# Minibinder design against Colwellia plastocyanin

The target was plastocyanin from an unclassified Colwellia.

Target sequence: MVRIFNYKIISVFMILSSFASQASNTNILVVDVDKKPLSNIVVFAEPEIKTAVAESTLSVPYTAIMDQVNRQFSPHILVVNKNTNIDFPNSDRIKHHVYSFSPAKTFEIQLYREKKLDPRLFDKVGEVILGCNIHDWMVGYVYVVDTPWFGKTDGEGNINLALPDGKYTLKIWHPLLQKVDQSFTQKITVSSHTNITIKVKEAIKPRYAAYEDDDELDDY

Starting binder sequence: SEFEEMIKVLRNIFKSELDLRVAVERGYNIEKAVRRLAKELIKYLKGQKVPIAKRALKKLKKALKEKDAEKQFRKFSRVLKRTHRRLEKALE

The predicted pose of the binder on its target:
């Protein structure tokens, strides 16, 4: 019952791994003030000297996915490099109207149920806040970086970046970061097998769960 | 007083509603901002002589009686979004 994979996806992974032969694993752990791991933190590394590898990676376009599943944006936070196309399919069974008023990307996708929409180009660095016209709780985020080295921390607060040896400015982002942590930066020098721990200064408030559509609030 | 004009006004409010949704997620106090936004929408709807506006106005006045700020915001957001959808449907 394996209908998910095709060899096009496998081939892409094999090609990408061959380009990483000169990179060292940089392990980054993000924790809060109580040393508890923080998941879904965007971590990205900006090189002090832009390289041809970074520019070559930026010139190869790909399409990222921001879906609507179970009355939520999925993923809740999508991080992409500058000049990434993002597709907005709708795996929900209801029509959605998706919009953004963010300076980095202002747009509107009216009442759609079908998956056949043109992807949208995200060519400006910064946060993009997504809203939906149906559910009062739906909010999602796209964060646009200007580097090929980025990711989100996992459930244990870890991210591995395949950074070539060199000097970088390490940055984090999350929509719930307190103001004091919004400007976090750390200069790092990468030489084989580097481990870094980032500790935010203020606790991150947990995301509220989605509300069910019920009649408690009023008739429709 | 045209449905198209009403749709434009409500869409401008979507911007403020989304800003408040983000503020809720970030743990900011939204009590004054929600109440002000709801009162501004009520003032606008009072000048609209259509059944869709009268229904929305009734529900917004009920929402202002809610004392829990997040529940009040949720009621406001729901009325805003449903009224907008009803106006769009009425133009089809």
């Amino acid at each position: 019952m394996v209908r998910i994979f095709n060899y096009k996806i496998i081939s892409v992974f094999m090609i990408l791994s061959s380009f990483a032969s000169q990179a060292s694993n940089t392990n980054i752990l993000v924790v809060d003030v109580d040393k508890k791991p923080l998941s879904n933190i965007v971590v990205f590394a900006e090189p002090e000297i832009k390289t041809a590898v970074a520019e070559s990676t930026l010139s190869v376009p790909y399409t990222a996915i921001m879906d609507q599943v179970n009355r939520q944006f999925s993923p809740h936070i999508l991080v992409v490099n500058k000049n990434t196309n993002i597709d907005f399919p709708n795996s929900d069974r209801i029509k959605h109207h998706v919009y953004s008023f963010s300076p980095a990307k202002t747009f509107e996708i009216q009442l759609y149920r079908e998956k056949k929409l043109d992807p949208r180009l995200f060519d400006k660095v910064g946060e993009v806040i997504l809203g939906c016209n149906i559910h009062d709780w739906m909010v999602g985020y796209v964060y646009v970086v200007d580097t090929p080295w980025f990711g989100k921390t996992d459930g244990e607060g870890n991210i591995n970046l395949a950074l070539p040896d060199g000097k970088y400015t390490l940055k984090i982002w999350h929509p719930l970061l307190q103001k004091v942590d919004q400007s976090f930066t750390q200069k790092i020098t990468v030489s084989s097998h580097t481990n870094i721990t980032i500790k935010v200064k203020e606790a991150i408030k947990p995301r509220y769960a989605a509300y069910e559509d019920d009649d408690e609030l009023d008739d429709y | 007083s045209e449905f198209e004009e009403m749709i434009k006004v409500l869409r401008n409010i979507f911007k403020s509603e989304l800003d408040l949704r983000v503020a809720v997620e970030r743990g900011y106090n939204i009590e004054k901002a929600v109440r002000r936004l709801a009162k501004e929408l009520i003032k606008y709807l009072k000048g609209q002589k259509v059944p869709i506006a009268k229904r929305a106005l009734k529900k917004l006045k009920k929402a202002l009686k809610e004392k829990d700020a997040e529940k009040q915001f949720r009621k406001f957001s729901r009325v805003l979004k449903r009224t907008h959808r009803r106006l769009e449907k009425a133009l089809e």

All structures and effects on binding described here were computed predictions, not measurements.

1. Compared with the starting sequence, the R11Q/F14I/E25K/E88D candidate was predicted to be a far weaker binder. It could not be placed reliably on the target, so its contacts were unknown. Originally, binder R11 formed a salt bridge with target E108, F14 lay against target Y99 and F101, and E25 hydrogen-bonded to target Y141. Removing a charge and an aromatic ring while reversing another charge plausibly loosened helix 1.

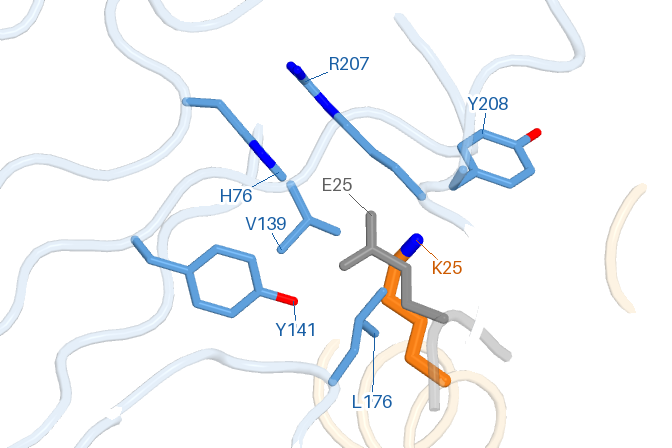
E25K near target V139, Y141 and R207, with the old side chain in gray, the new one in orange and target residues in blue. These views use one predicted model apiece and draw its polar contacts as dashes; a bond that most other predictions lack is treated as absent in the text.

2. R21L/V24W/R26N/H84S was modeled next, and it appeared to impair binding severely, leaving no dependable pose. In the parent sequence, binder R21 hydrogen-bonded to the backbone of target D136, while R26 paired with target E127 and bonded to the backbone of target P175. Leucine has no side-chain donor and asparagine is short and neutral, so both anchors were probably compromised. Tryptophan also added bulk where binder V24 had met target Y208.

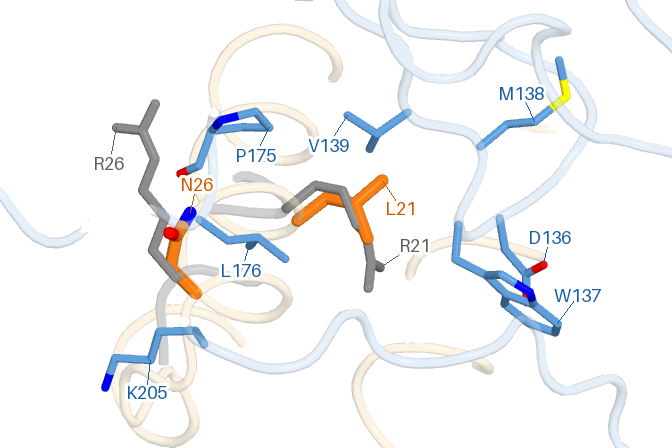
R21L and R26N with target D136, W137, V139 and P175.

3. With L18Y/V24I/K81E/R82K applied, predicted binding went down sharply, and no clear binding mode emerged. Binder L18 had nestled against target Y99, I129, L130 and G131, where a larger, more polar tyrosine may not have fitted. On helix 4, K81 had donated hydrogen bonds to the backbone of target C132 and H135, a role that glutamate cannot fill.

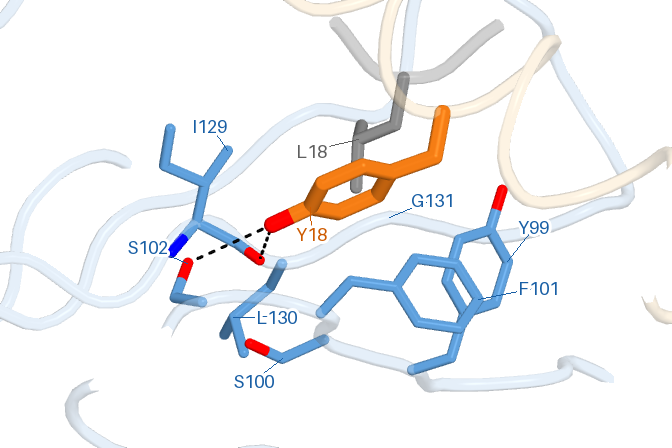
L18Y with target Y99, I129, L130 and G131.

4. In the E25D candidate, modeled recognition of the target was about equal to that of the parent sequence. The shorter acid lost its hydrogen bond to target Y141 and only grazed target V139, while binder R86 gained a bond to the backbone of target Y220. The reach of glutamate therefore seemed dispensable, but the mutation was not kept.

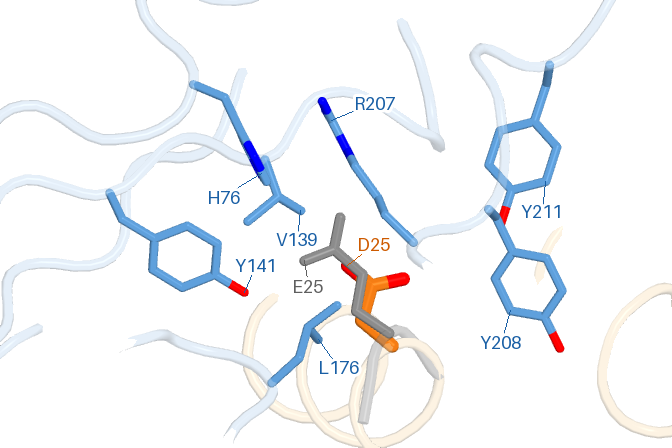
E25D with target V139, Y141, L176 and Y208.

5. For E88D, binding was expected to be stronger than that of the parent sequence. This helix 4 residue lay at the edge of the interface, brushing target L111 before the mutation and target Q110 afterward. Elsewhere, binder S77 came to rest on target D136 and binder H84 on target H97, so the benefit may have come from better seating of the helix. This candidate became the parent sequence.

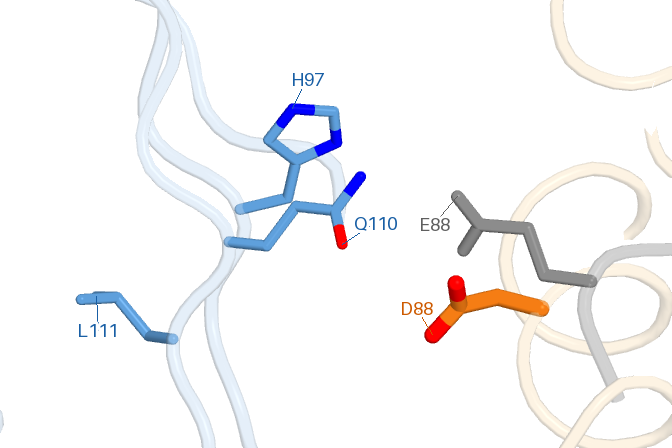
E88D with target H97, Q110 and L111.

6. Against the new parent sequence, K15I/E70V/R74D/R78V was predicted to be much the weaker binder, and its position on the target was unresolved. Binder R74 had formed a salt bridge with target D136, so aspartate there probably turned attraction into repulsion. The long side chains of binder K15 and R78 had touched target F101 and L217, respectively, which shorter, branched replacements may not have reached.

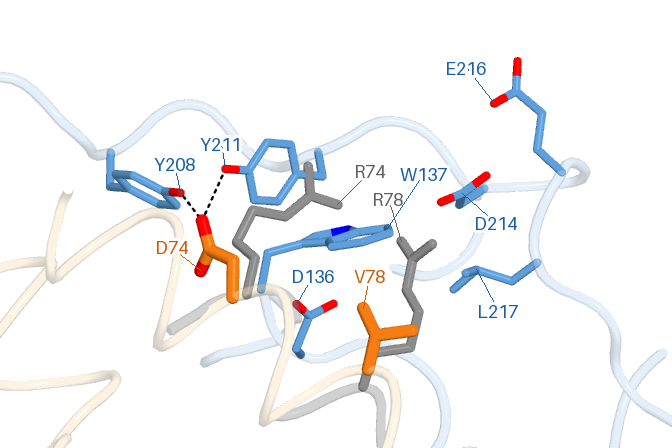
R74D and R78V with target D136, Y211 and L217.

7. When A38I/S77R/V79I was modeled, it appeared to weaken binding greatly. Binder S77 had rested on target D136, whereas the arginine lay against target Y211. Packing was lost between binder F14 and target Y99, binder R21 and target W137, and binder R74 and target D136, although R21 found new hydrogen bonds. Neither isoleucine made steady contact with the target, so any effect of theirs presumably came through the binder's own fold.

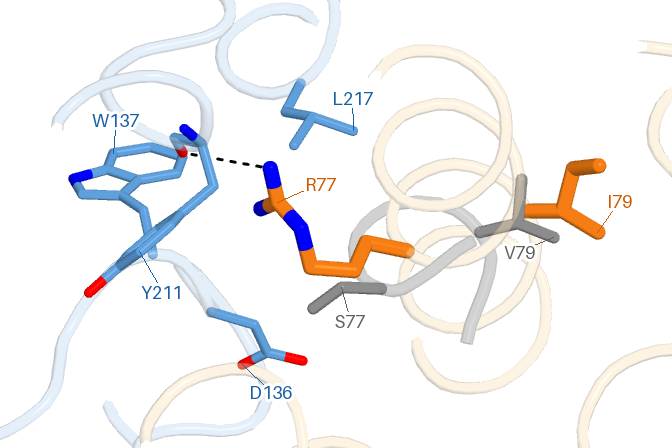
S77R and V79I with target D136, W137, Y211 and L217.

8. With F14K/E25D/S77R introduced, predicted binding went up, and the pose shifted. Binder K14 kept the packing on target Y99 and F101 and added a salt bridge to target E108. Binder R77 now paired with target D136 and D213 and lay against target W137 and L217. Both side chains offered a hydrocarbon stem for packing and a positive tip for nearby acids. Binder D25 held a hydrogen bond to target Y141 but lost the salt bridge to target R207 that E25 had made in the parent sequence. The contrast with candidate 7 suggested that the effect of S77R depended on its companions or on the pose. All three mutations were carried forward.

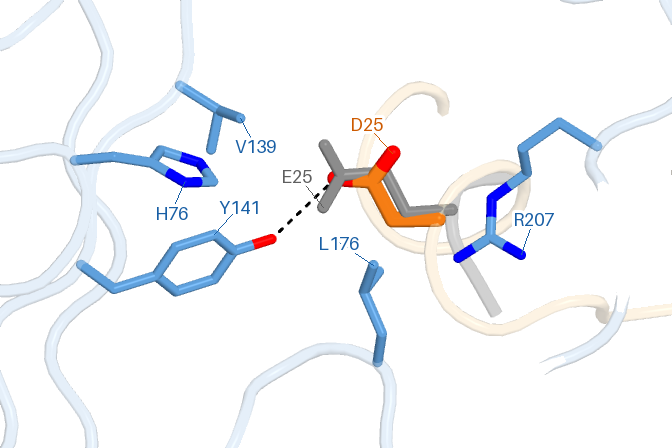
E25D with target V139, Y141, L176 and R207.

9. In the K14L/D25H/R82N candidate, computed recognition was far poorer than in the parent sequence, and no trustworthy complex was obtained. Leucine could not preserve the salt bridge from binder K14 to target E108, and histidine replaced the small acid bonded to target Y141 with a ring. Binder R82 had only skimmed target D219, making its loss a less obvious cause.

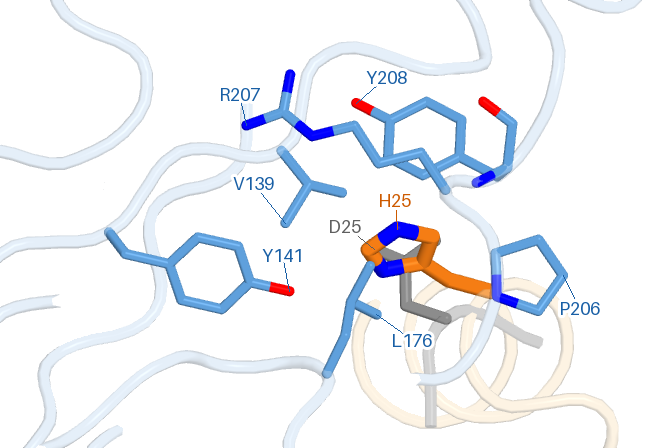
D25H with target V139, Y141, L176 and R207.

10. For K14L/A69I/R77G/K81T, the expectation was much weaker binding than the parent sequence's. The pose moved, and the salt bridges from binder K14 to target E108, R77 to target D136 and D213, and K81 to target D136 all disappeared. Binder L14 hardly reached target Y99 and F101. A new hydrogen bond from binder T81 to the backbone of target N133 apparently did not compensate, and glycine may also have destabilized helix 4.

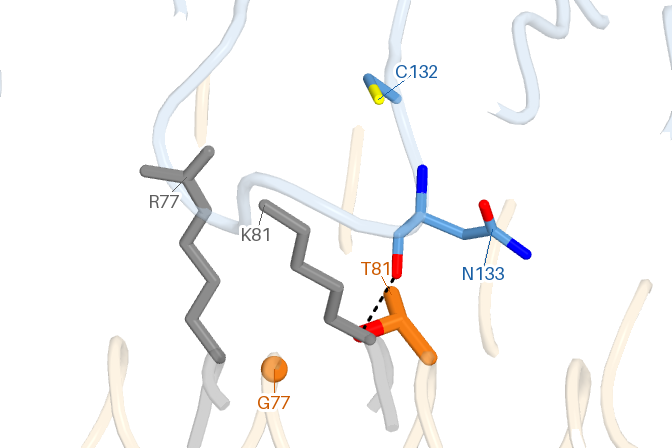
K81T and R77G with target C132 and N133, the old binder superimposed on the new pose.

11. Relative to the parent sequence, G27K was predicted to bind far more weakly. The glycine, in the loop after helix 1, had no lasting target contact, whereas the lysine lay against target K205. Binder L18 traded target F101 for I129, and binder R21 moved its hydrogen bond from the backbone of target W137 to that of C132. Adjacent positive charges or reduced loop flexibility may have disturbed the helix in this sequence.

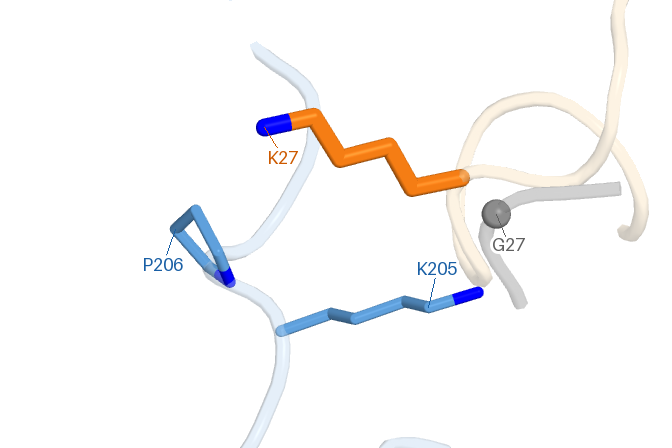
G27K with target K205 and P206.

12. The model of K14W/V24D/F73L/K81N suggested heavily impaired binding and gave no reliable pose. Binder V24 and F73 had both packed against target W137 and Y211, an aromatic patch probably ill served by a charged aspartate and a smaller leucine. The other mutations removed the positive charges that had paired with target E108 and D136.

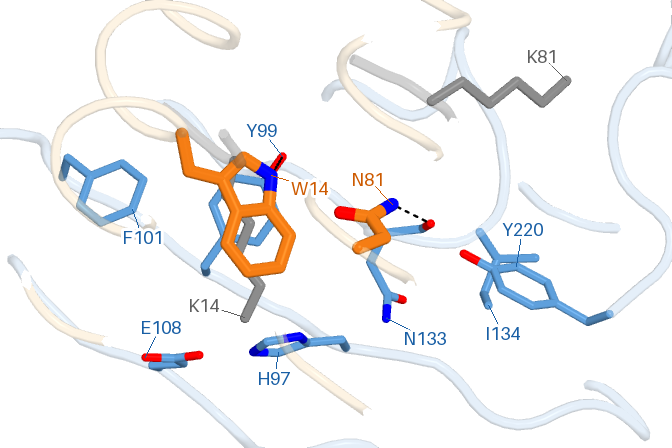
K14W and K81N with target Y99, F101, E108 and N133.

13. When L18W/R77Y/R78I/K81N was applied, predicted binding fell steeply, and the binder's placement became uncertain. Tryptophan was probably too large for the site of binder L18 against target Y99, F101, L130 and G131. Helix 4 also lost positive charges facing an acidic surface, including those that had paired with target D136 and D213.

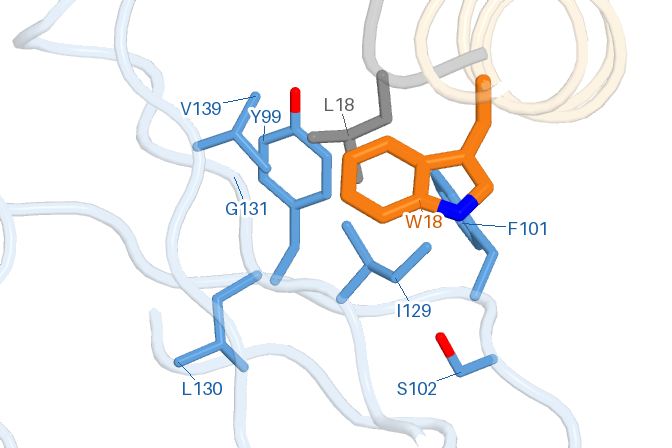
L18W with target Y99, F101, L130 and G131.

14. In the Y28L candidate, predicted recognition was poorer than in the parent sequence. The loop tyrosine had no persistent target contact, and leucine only brushed target K205. Binder R77 lost its packing on target L217, but binder R21 gained a salt bridge to target E212 and R26 gained packing on target P175. These contacts did not clearly explain the decline.

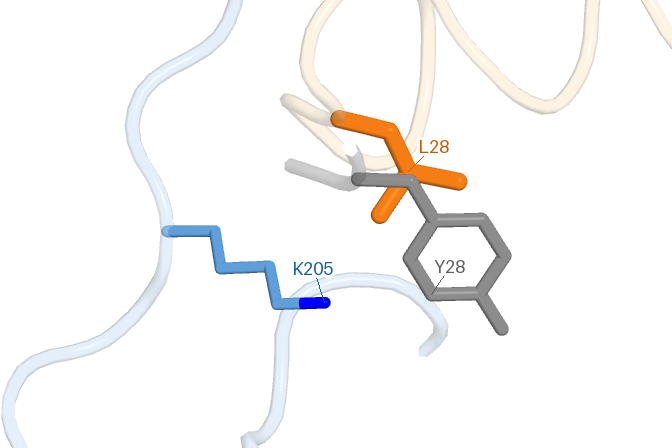
Y28L with target K205.

15. For S16T/E17Q/G27K/D88E, binding was expected to exceed that of the parent sequence. Binder E17 had sat near the like charge of target D136, and neutral glutamine plausibly eased that repulsion. The restored E88 hydrogen-bonded to target N133, which the shorter D88 had scarcely reached. Binder T16 made no steady target contact, and K27 now lightly touched target R207 and Y208. Binder R26 and I30 gained packing on target P175 and Y208, respectively, while binder D25 lost its bond to target Y141. No single mutation could be credited, and all four were kept, including G27K, which had been harmful alone.

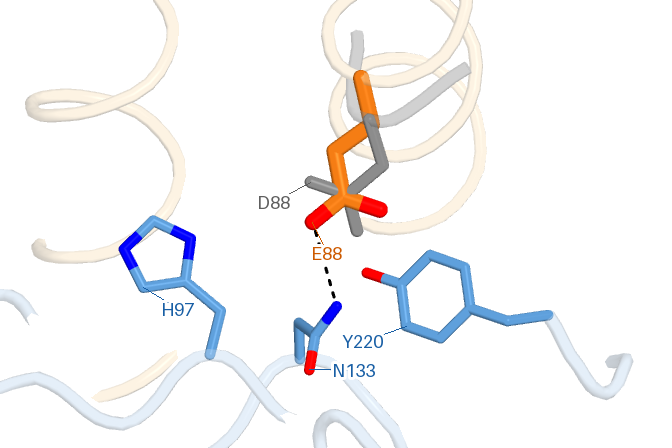
D88E with target H97, N133 and Y220.

16. Versus this parent sequence, R21L/D25S/K27R/E70D was predicted to be a far weaker binder. Binder L21 still packed against target W137 and V139 but could not reproduce the arginine's hydrogen bond to the W137 backbone. Binder S25 lost the packing on target L176 and the backbone bond to target R207, and D70 no longer reached target Y211. Salt bridges from binder R74 to target D214 and R77 to target D213 also vanished, suggesting a wider loosening.

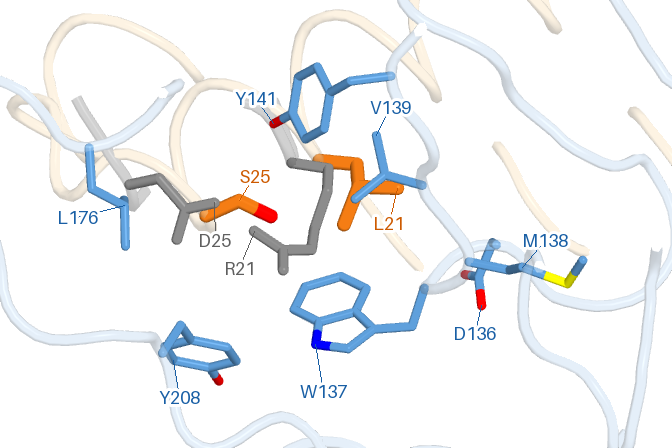
R21L and D25S with target W137, M138, V139 and L176.

The best design was candidate 15, predicted to bind far better than the start and modeled with a confident interface. Its net mutations were F14K/S16T/E17Q/E25D/G27K/S77R.

Final binder sequence: SEFEEMIKVLRNIKKTQLDLRVAVDRKYNIEKAVRRLAKELIKYLKGQKVPIAKRALKKLKKALKEKDAEKQFRKFRRVLKRTHRRLEKALE

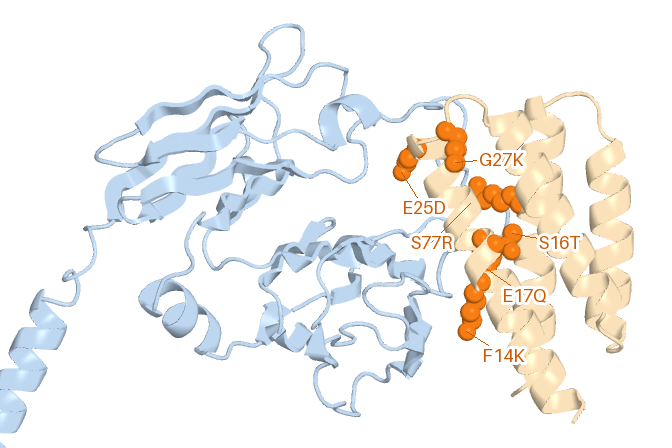
The final complex, with the target in pale blue, the binder in pale orange and side chains that differ from the start as orange spheres.

The predictions favored an interface carried by binder helices 1 and 4 and the loop after helix 1, although most preferences were inferred from grouped mutations. On helix 1, they favored long, positive side chains at 11 and 14 to cover target F101 and pair with target E108, and leucine at 18 against target I129 to G131. Arginines suited 21 and 26, where they bonded to the target backbone. Either acid served at 25, and the best design had neutral glutamine at 17, near target D136.

Nonpolar binder V24, I30 and F73 covered the aromatic patch of target W137, Y208 and Y211. On helix 4, the predictions favored R74, R77 and K81 facing the acids around target D136, D213 and D214, while the preferred length of the acid at 88 seemed to depend on the pose. They disfavored candidates that put large aromatics at 18, replaced V24 or R21, removed the acid at 25, or stripped those positive charges from helix 4. The loop also called for caution, since G27K and Y28L each lowered predicted binding when made alone.